Scientist: The target is a hotdog fold thioesterase from Gammaproteobacteria: MAVDLEEFRQLARVLDMPGRGDHFETLGIRVTDVQRGSVTLQIDYQESLVGNPVSGVIHGGVITTLLDTCCGFSASTLLETLAVTPTIDLRIDYLRPAEPHKPVIAVGEVYHVTRHVLFTRAVAHQGDPSRPVAQAVGNFAQLEPGVFGEFGDNVRQAARSGEGES

The starting nanobody, numbered sequentially along its chain, is: DVQLVESGGGLVQPGGSLRLSCAASGFTFSDYWMGWFRQAPGKEREFIGSIEPNGGNAFYAVSEKGRFTISRDNSKNTLYLQMNSLRPEDTAVYYCAAYRPSGGYTYQYWGQGTLVTVSS

The predicted pose of the binder on its target:
Amino acid sequence: MAVDLEEFRQLARVLDMPGRGDHFETLGIRVTDVQRGSVTLQIDYQESLVGNPVSGVIHGGVITTLLDTCCGFSASTLLETLAVTPTIDLRIDYLRPAEPHKPVIAVGEVYHVTRHVLFTRAVAHQGDPSRPVAQAVGNFAQLEPGVFGEFGDNVRQAARSGEGES
Amino acid sequence: DVQLVESGGGLVQPGGSLRLSCAASGFTFSDYWMGWFRQAPGKEREFIGSIEPNGGNAFYAVSEKGRFTISRDNSKNTLYLQMNSLRPEDTAVYYCAAYRPSGGYTYQYWGQGTLVTVSS
């Protein structure tokens, strides 16, 4: 069974609360919509996000973080538990600079699922998703029950081999 | 059998108000970003605004700020455009459109349009 979306929405509301001091609060990332397989995020314009002070254009790394988070949260809504889905890869096409003094919105969607991978895409835009600032395709690990334990077992096995060297 | 059907267009005097509706069927309406566009005779199609699937945030073209309000009722599968302080320049065919990221950055479904004429 997939995660309860209301639990996901409650977690998203906690992430929007001020005073946490983490990277999401520093960037001002807010979750504005949560659906099964699809999450919408928003960043409001802040001078601290500017990469080019002459033009006022925000730093590309902010867009990267927004899209990675959007894709990852979209994938997480399909998991059976509230869990972090590791990013396998993320490809971003930066299509145009974000206009200063306007928010950036990312809308993501899982479009395919296999046993081991959730395939996502997202669009970052400033109100019209057909005129994107950037778009992303991202693949995220879907860990089966016990897969994390298998990964841990492999790490422990490697550690035992290293211990035998002493 | 996806359909988007706009209604509520017609003739209105300058300064008047008009509310357009867009009835959706054949897809899960609450999954889609919805947009309003318009096209005046001889001009390219123009973005008016968009609204999130949950209806929480709407976004507007700068030129339409303050006169137009977009809303949606997911229980009725209906998108709305409230237009106030109408001007002759608002004369156009108005279209609704539906978007999900699975189509890249292209709106996947479009309505047939409803004509709005603003004239004294």

All structures and binding effects discussed here are inferred by computation, not measured.

Binder S102 in CDR3 hydrogen-bonds to target E109 and, through its backbone, to target R121. How does S102->P affect the bound state?

Colleague: It is predicted to be greatly destabilised. No reliable pose emerges. Proline has neither a hydroxyl nor a backbone NH, and its rigidity may not suit the loop as it stands.

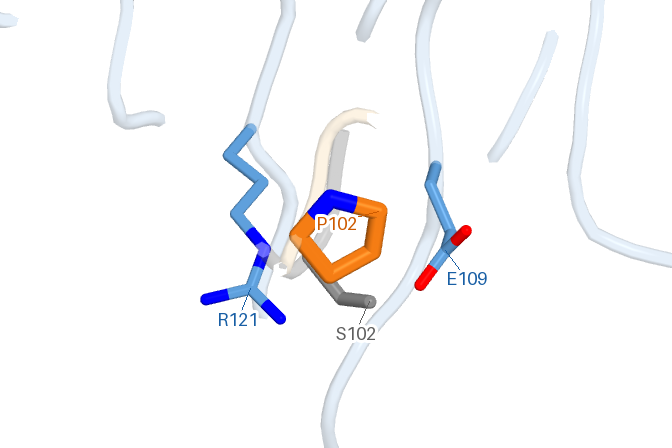
S102->P beside target E109 and R121, with the old side chain gray, the new one orange and target residues blue. Only one of the repeated predictions is pictured each time, with dashes for its possible hydrogen bonds; the discussion ignores those that don't recur across predictions.

Scientist: Binder N54 in CDR2 hydrogen-bonds to target D33 and the T32 backbone. With N54->F, is there a gain, loss or no real change in binding?

Colleague: A large predicted loss. The binder cannot be placed reliably, perhaps because phenylalanine offers this polar patch no partner.

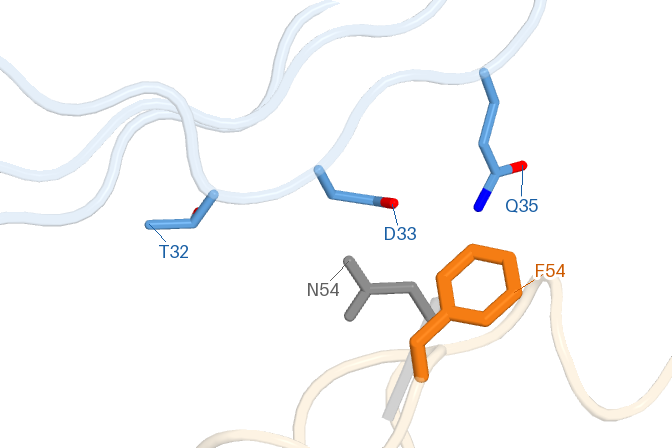
N54->F with target T32, D33 and Q35.

Scientist: Binder Y105 in CDR3 rests against target P132 and Q135. If Y105->L is the only swap, does binding stay the same?

Colleague: No, it is predicted to decrease. Leucine keeps target Q135 but loses P132, which may leave this version of the loop less supported.

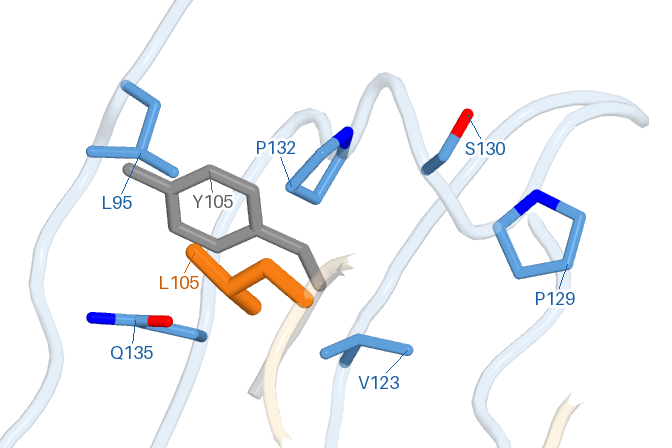
Y105->L with target P132, Q135 and neighbours.

Scientist: What do N54->A and N57->Y together do to the bound state? In CDR2, N54 bonds to target T32 and D33, while N57 grazes target T32 and Q42.

Colleague: They strongly destabilise the modelled complex, leaving no dependable pose. Losing the binder's N54 hydrogen bonds is a plausible cause, but either swap could be responsible.

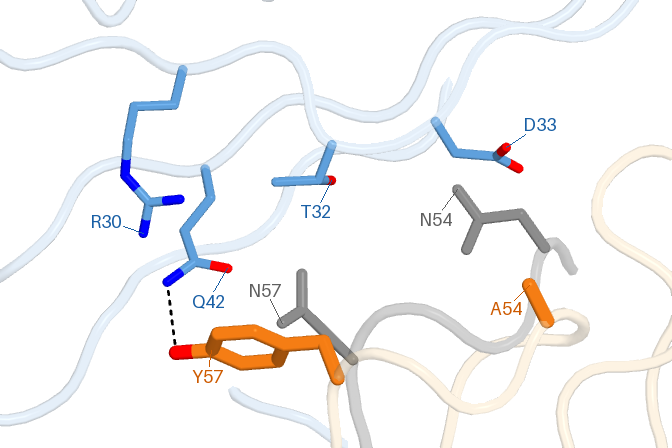
N54->A and N57->Y with target R30, T32, D33 and Q42.

Scientist: Say we make Y105->G, removing the ring that meets target P132 and Q135. Gain, loss or no real change?

Colleague: A large computed loss, with no convincing pose. Glycine may make CDR3 too flexible. The starting nanobody remains the current lead.

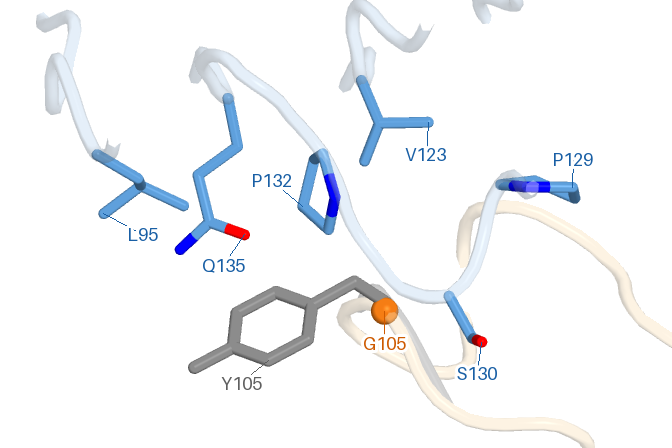
Y105->G with target residues including P132 and Q135.

Scientist: Binder Y99 in CDR3 leans on target P129. Would binding be unchanged by Y99->I alone?

Colleague: No, predicted binding increases, and this mutant becomes the current lead. Isoleucine contacts both target P129 and S130, so a compact, branched hydrophobe probably fits that loop better. The gain comes although binder E52 loses its hydrogen bond to target T32, and binder P101 leaves target G108 and E109.

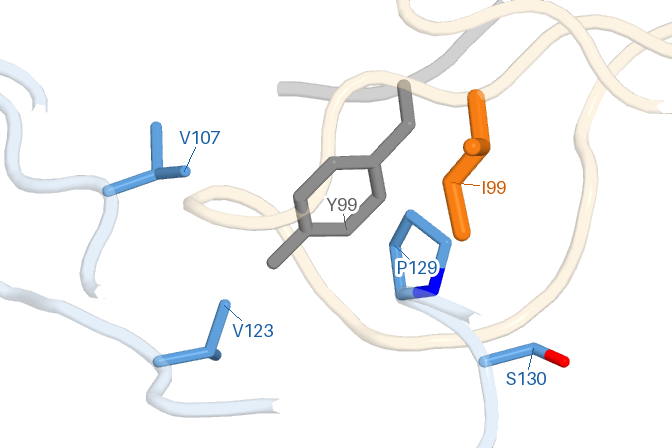
Y99->I with target V107, V123, P129 and S130.

Scientist: Binder P101 in CDR3 now sits against target V107 and P129. How would you characterise the impact of P101->Y?

Colleague: The modelled bound state is destabilised. Tyrosine meets target E109 and V123 instead, and binder S102 loses its hydrogen bond and packing with E109. The larger ring probably displaces its neighbour.

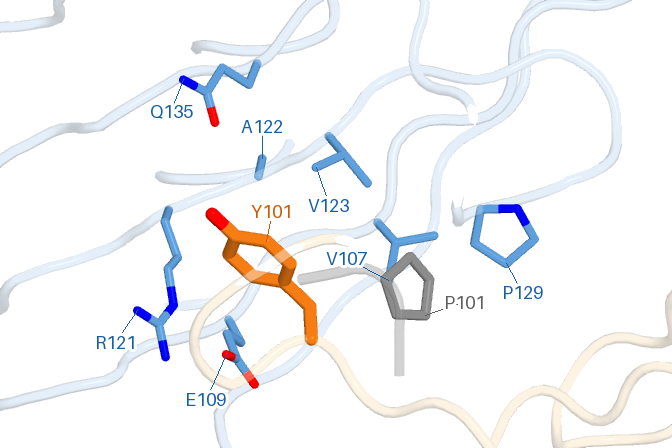
P101->Y with target residues including V107, E109, V123 and P129.

Scientist: Binder Y105 now lies against target S130 and P132. Does Y105->S bring a gain, a loss or neither?

Colleague: No real change is predicted, so tyrosine stays. Serine keeps both contacts, suggesting that the ring is dispensable in this background.

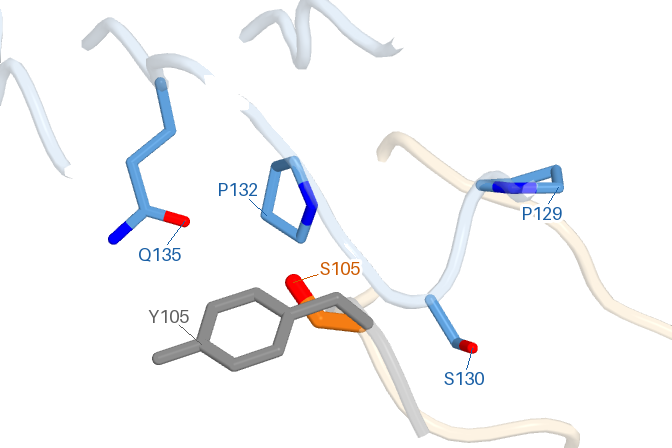
Y105->S with target P129, S130, P132 and Q135.

Scientist: Binder R100 in CDR3 forms a salt bridge with target E109. With only R100->N, does binding remain the same?

Colleague: No, it is expected to fall. Asparagine finds no lasting target contact, and binder S102 stops packing against target E109. The shorter, neutral side chain probably cannot replace the charge pairing.

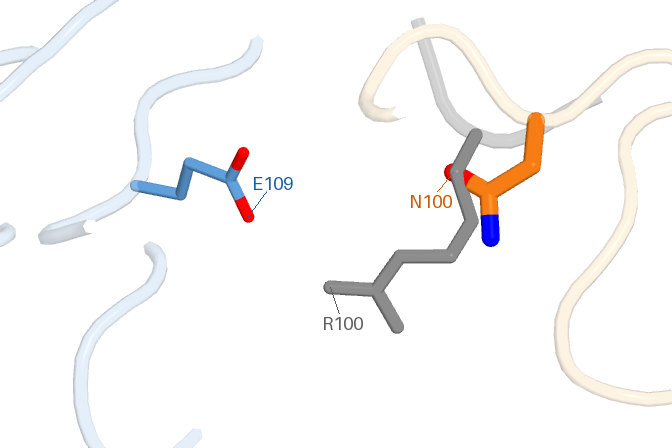
R100->N with target E109.

Scientist: Binder E52 in CDR2 only brushes target T32. What does E52->Q do to the bound state?

Colleague: It stabilises the predicted complex and joins Y99->I in the current lead. Glutamine hydrogen-bonds to the target's T32 backbone, probably because its amide can donate a hydrogen where glutamate cannot. Binder F47, N54 and F59 also gain packing with target G127, D33 and Q42, respectively.

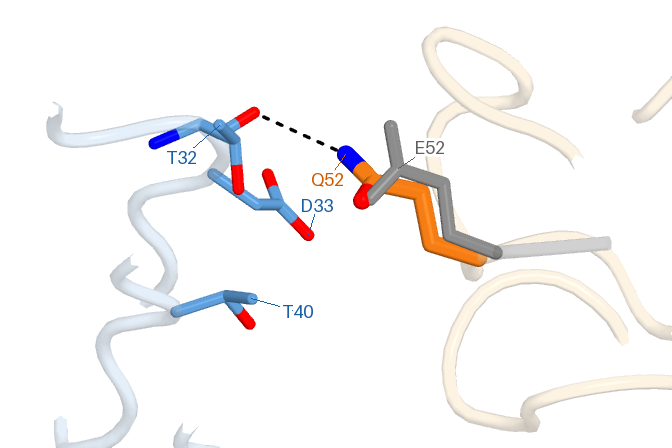
E52->Q with target T32, D33 and T40.

Scientist: Say we combine S102->P and Y105->P. Binder S102 hydrogen-bonds to target E109 and R121, and binder Y105 now contacts target L95, V123, S130, P132 and Q135. Gain, loss or no real change?

Colleague: A predicted gain, and both enter the current lead. Binder P102 nestles across target strand residues V107, G108, E109, R121, A122 and V123, while binder P105 just skims target P129 and S130. That broad packing may outweigh serine's hydrogen bonds. But S102->P alone fares very badly in the starting design, so its effect seems to depend on the second proline, the earlier swaps or both.

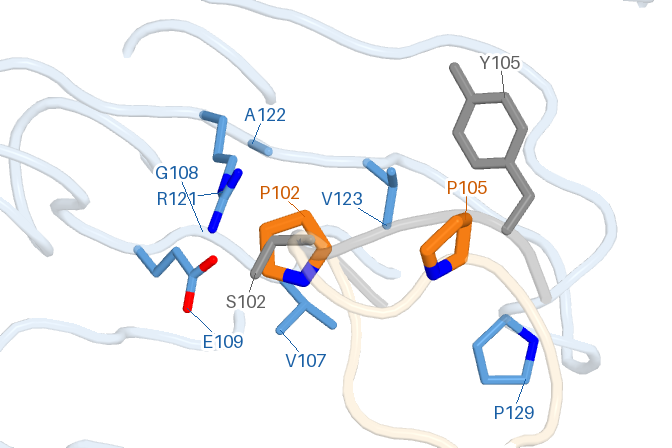
S102->P and Y105->P with target V107 to E109, R121 to V123, and P129.

Scientist: In CDR3, P101 touches target V107 and P129, while Y107 hydrogen-bonds to target D128 and rests on S130. Would P101->W plus Y107->N leave binding as it is?

Colleague: No, computed binding drops sharply, and the mutant has no trustworthy pose. Tryptophan may crowd the interface and asparagine may fall short of target D128, but their effects cannot be separated.

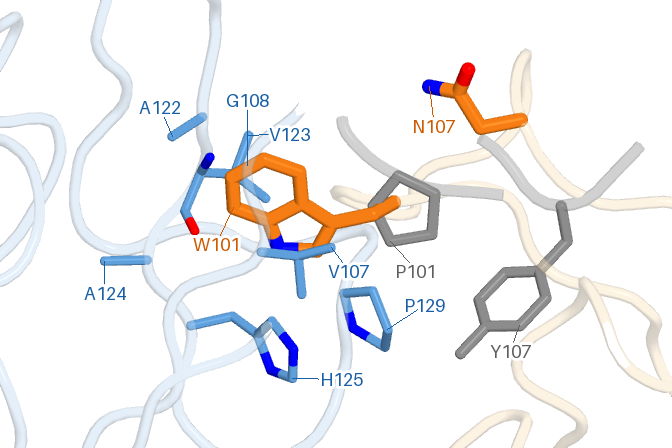
P101->W and Y107->N, laid onto the earlier design's pose, with target residues including V107, V123, H125 and P129.

Scientist: Binder N54 bonds to the target's T32 backbone and lies against D33. How does the bound state respond to N54->R?

Colleague: Its predicted stability is essentially unaltered, so asparagine stays. Arginine forms a salt bridge with target D33 and contacts Q35, which may compensate for the lost backbone bond.

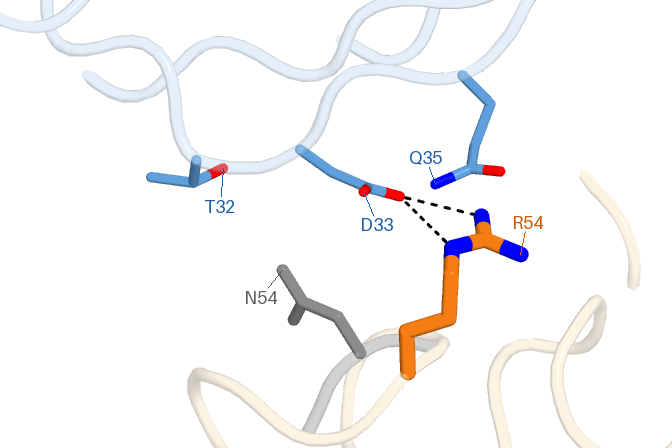
N54->R with target T32, D33 and Q35.

Scientist: Binder P105 hardly reaches target P129 and S130. Is P105->L a gain, a loss or neither?

Colleague: Neither, in the predictions, and proline stays. Leucine reaches target V123, but binder G103 loses its backbone hydrogen bond to target E109, so the changes may cancel.

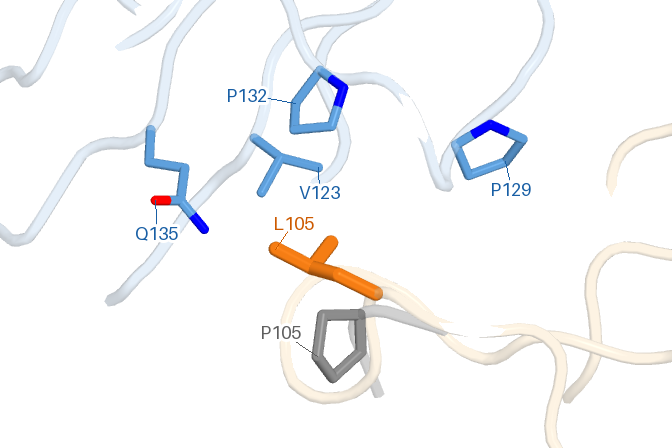
P105->L with target V123, P129, P132 and Q135.

Scientist: Binder I99 fits against target P129 and S130. If I99->Q is the sole difference, is binding the same?

Colleague: No, it is predicted to decrease greatly. Glutamine keeps only target P129. Binder W33 loses target I105, and binder G103 loses its bond to target E109, although binder R100 regains its salt bridge there. A flexible polar side chain probably seats CDR3 less well.

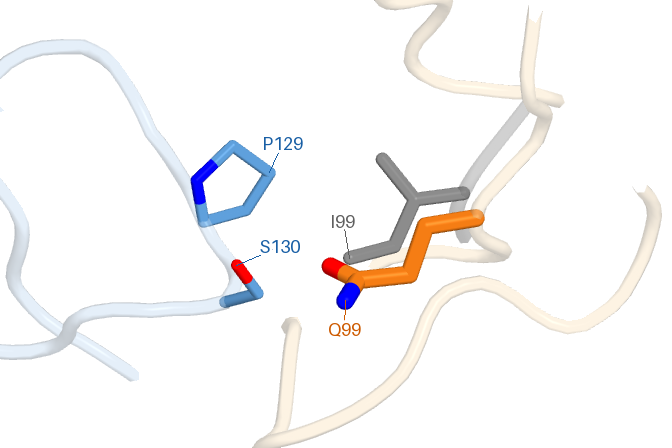
I99->Q with target P129 and S130.

Scientist: Binder D31 in CDR1 grazes target Q35, as binder P105 does target P129 and S130. How do D31->T and P105->N affect the bound state?

Colleague: It is modelled as about equally stable, and neither swap is kept. Threonine brushes target Q35 and asparagine brushes target S130, suggesting both positions are peripheral. Binder G103 again loses its bond to target E109, and the contacts don't explain why that costs so little.

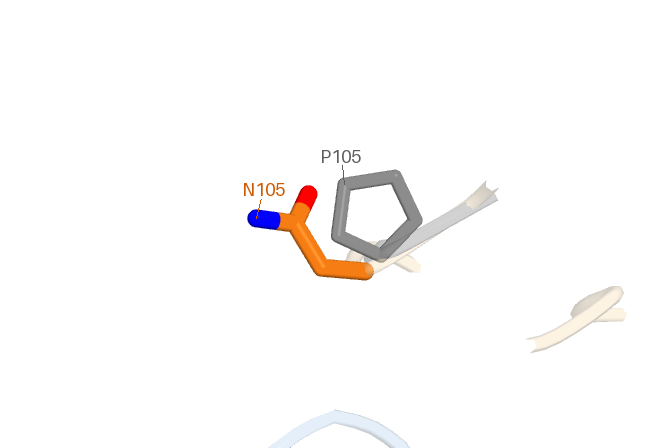
P105->N, with no target residue close enough to draw.

Scientist: Which design is best overall?

Colleague: The one carrying E52->Q, Y99->I, S102->P and Y105->P. It has a confidently modelled interface and is predicted to bind far better than the start: DVQLVESGGGLVQPGGSLRLSCAASGFTFSDYWMGWFRQAPGKEREFIGSIQPNGGNAFYAVSEKGRFTISRDNSKNTLYLQMNSLRPEDTAVYYCAAIRPPGGPTYQYWGQGTLVTVSS

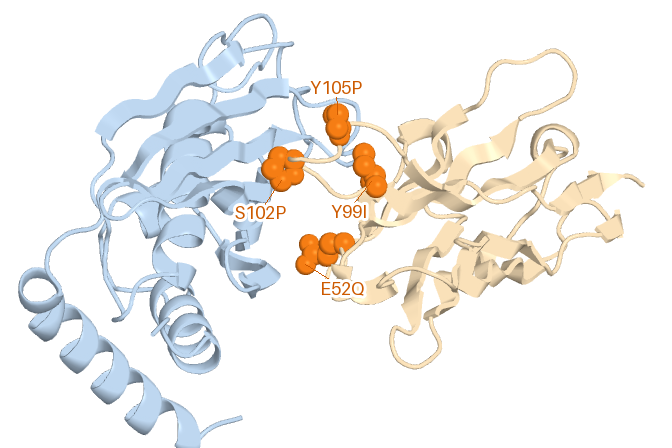
The final complex, with the target pale blue, the binder pale orange and side chains differing from the start as orange spheres.

Scientist: So what does this target want from a binder?

Colleague: The predictions favour compact, nonpolar CDR3 side chains: I99 against target P129 and S130, P101 against target V107 and P129, and P102 across the target's strands, though that proline is favoured only alongside other swaps. Binder aromatics surround them, with W33 on target I105, V107, H125 and P129, F47 and F59 around target G127, and Y107 bonding to target D128. None of those aromatics is swapped on its own.

At target T32 and D33, hydrogen donors are favoured: glutamine at binder position 52, and asparagine or arginine at 54. Binder S50 and G103 add hydrogen bonds to target G127 and E109, respectively.

The predictions argue against putting phenylalanine at binder position 54, glutamine at 99 or a bulky aromatic at 101, and against removing R100 while it pairs with target E109. Binder position 105 accepts several residues in the later designs, but leucine and especially glycine are disfavoured in the starting loop, so each swap needs judging in its own background.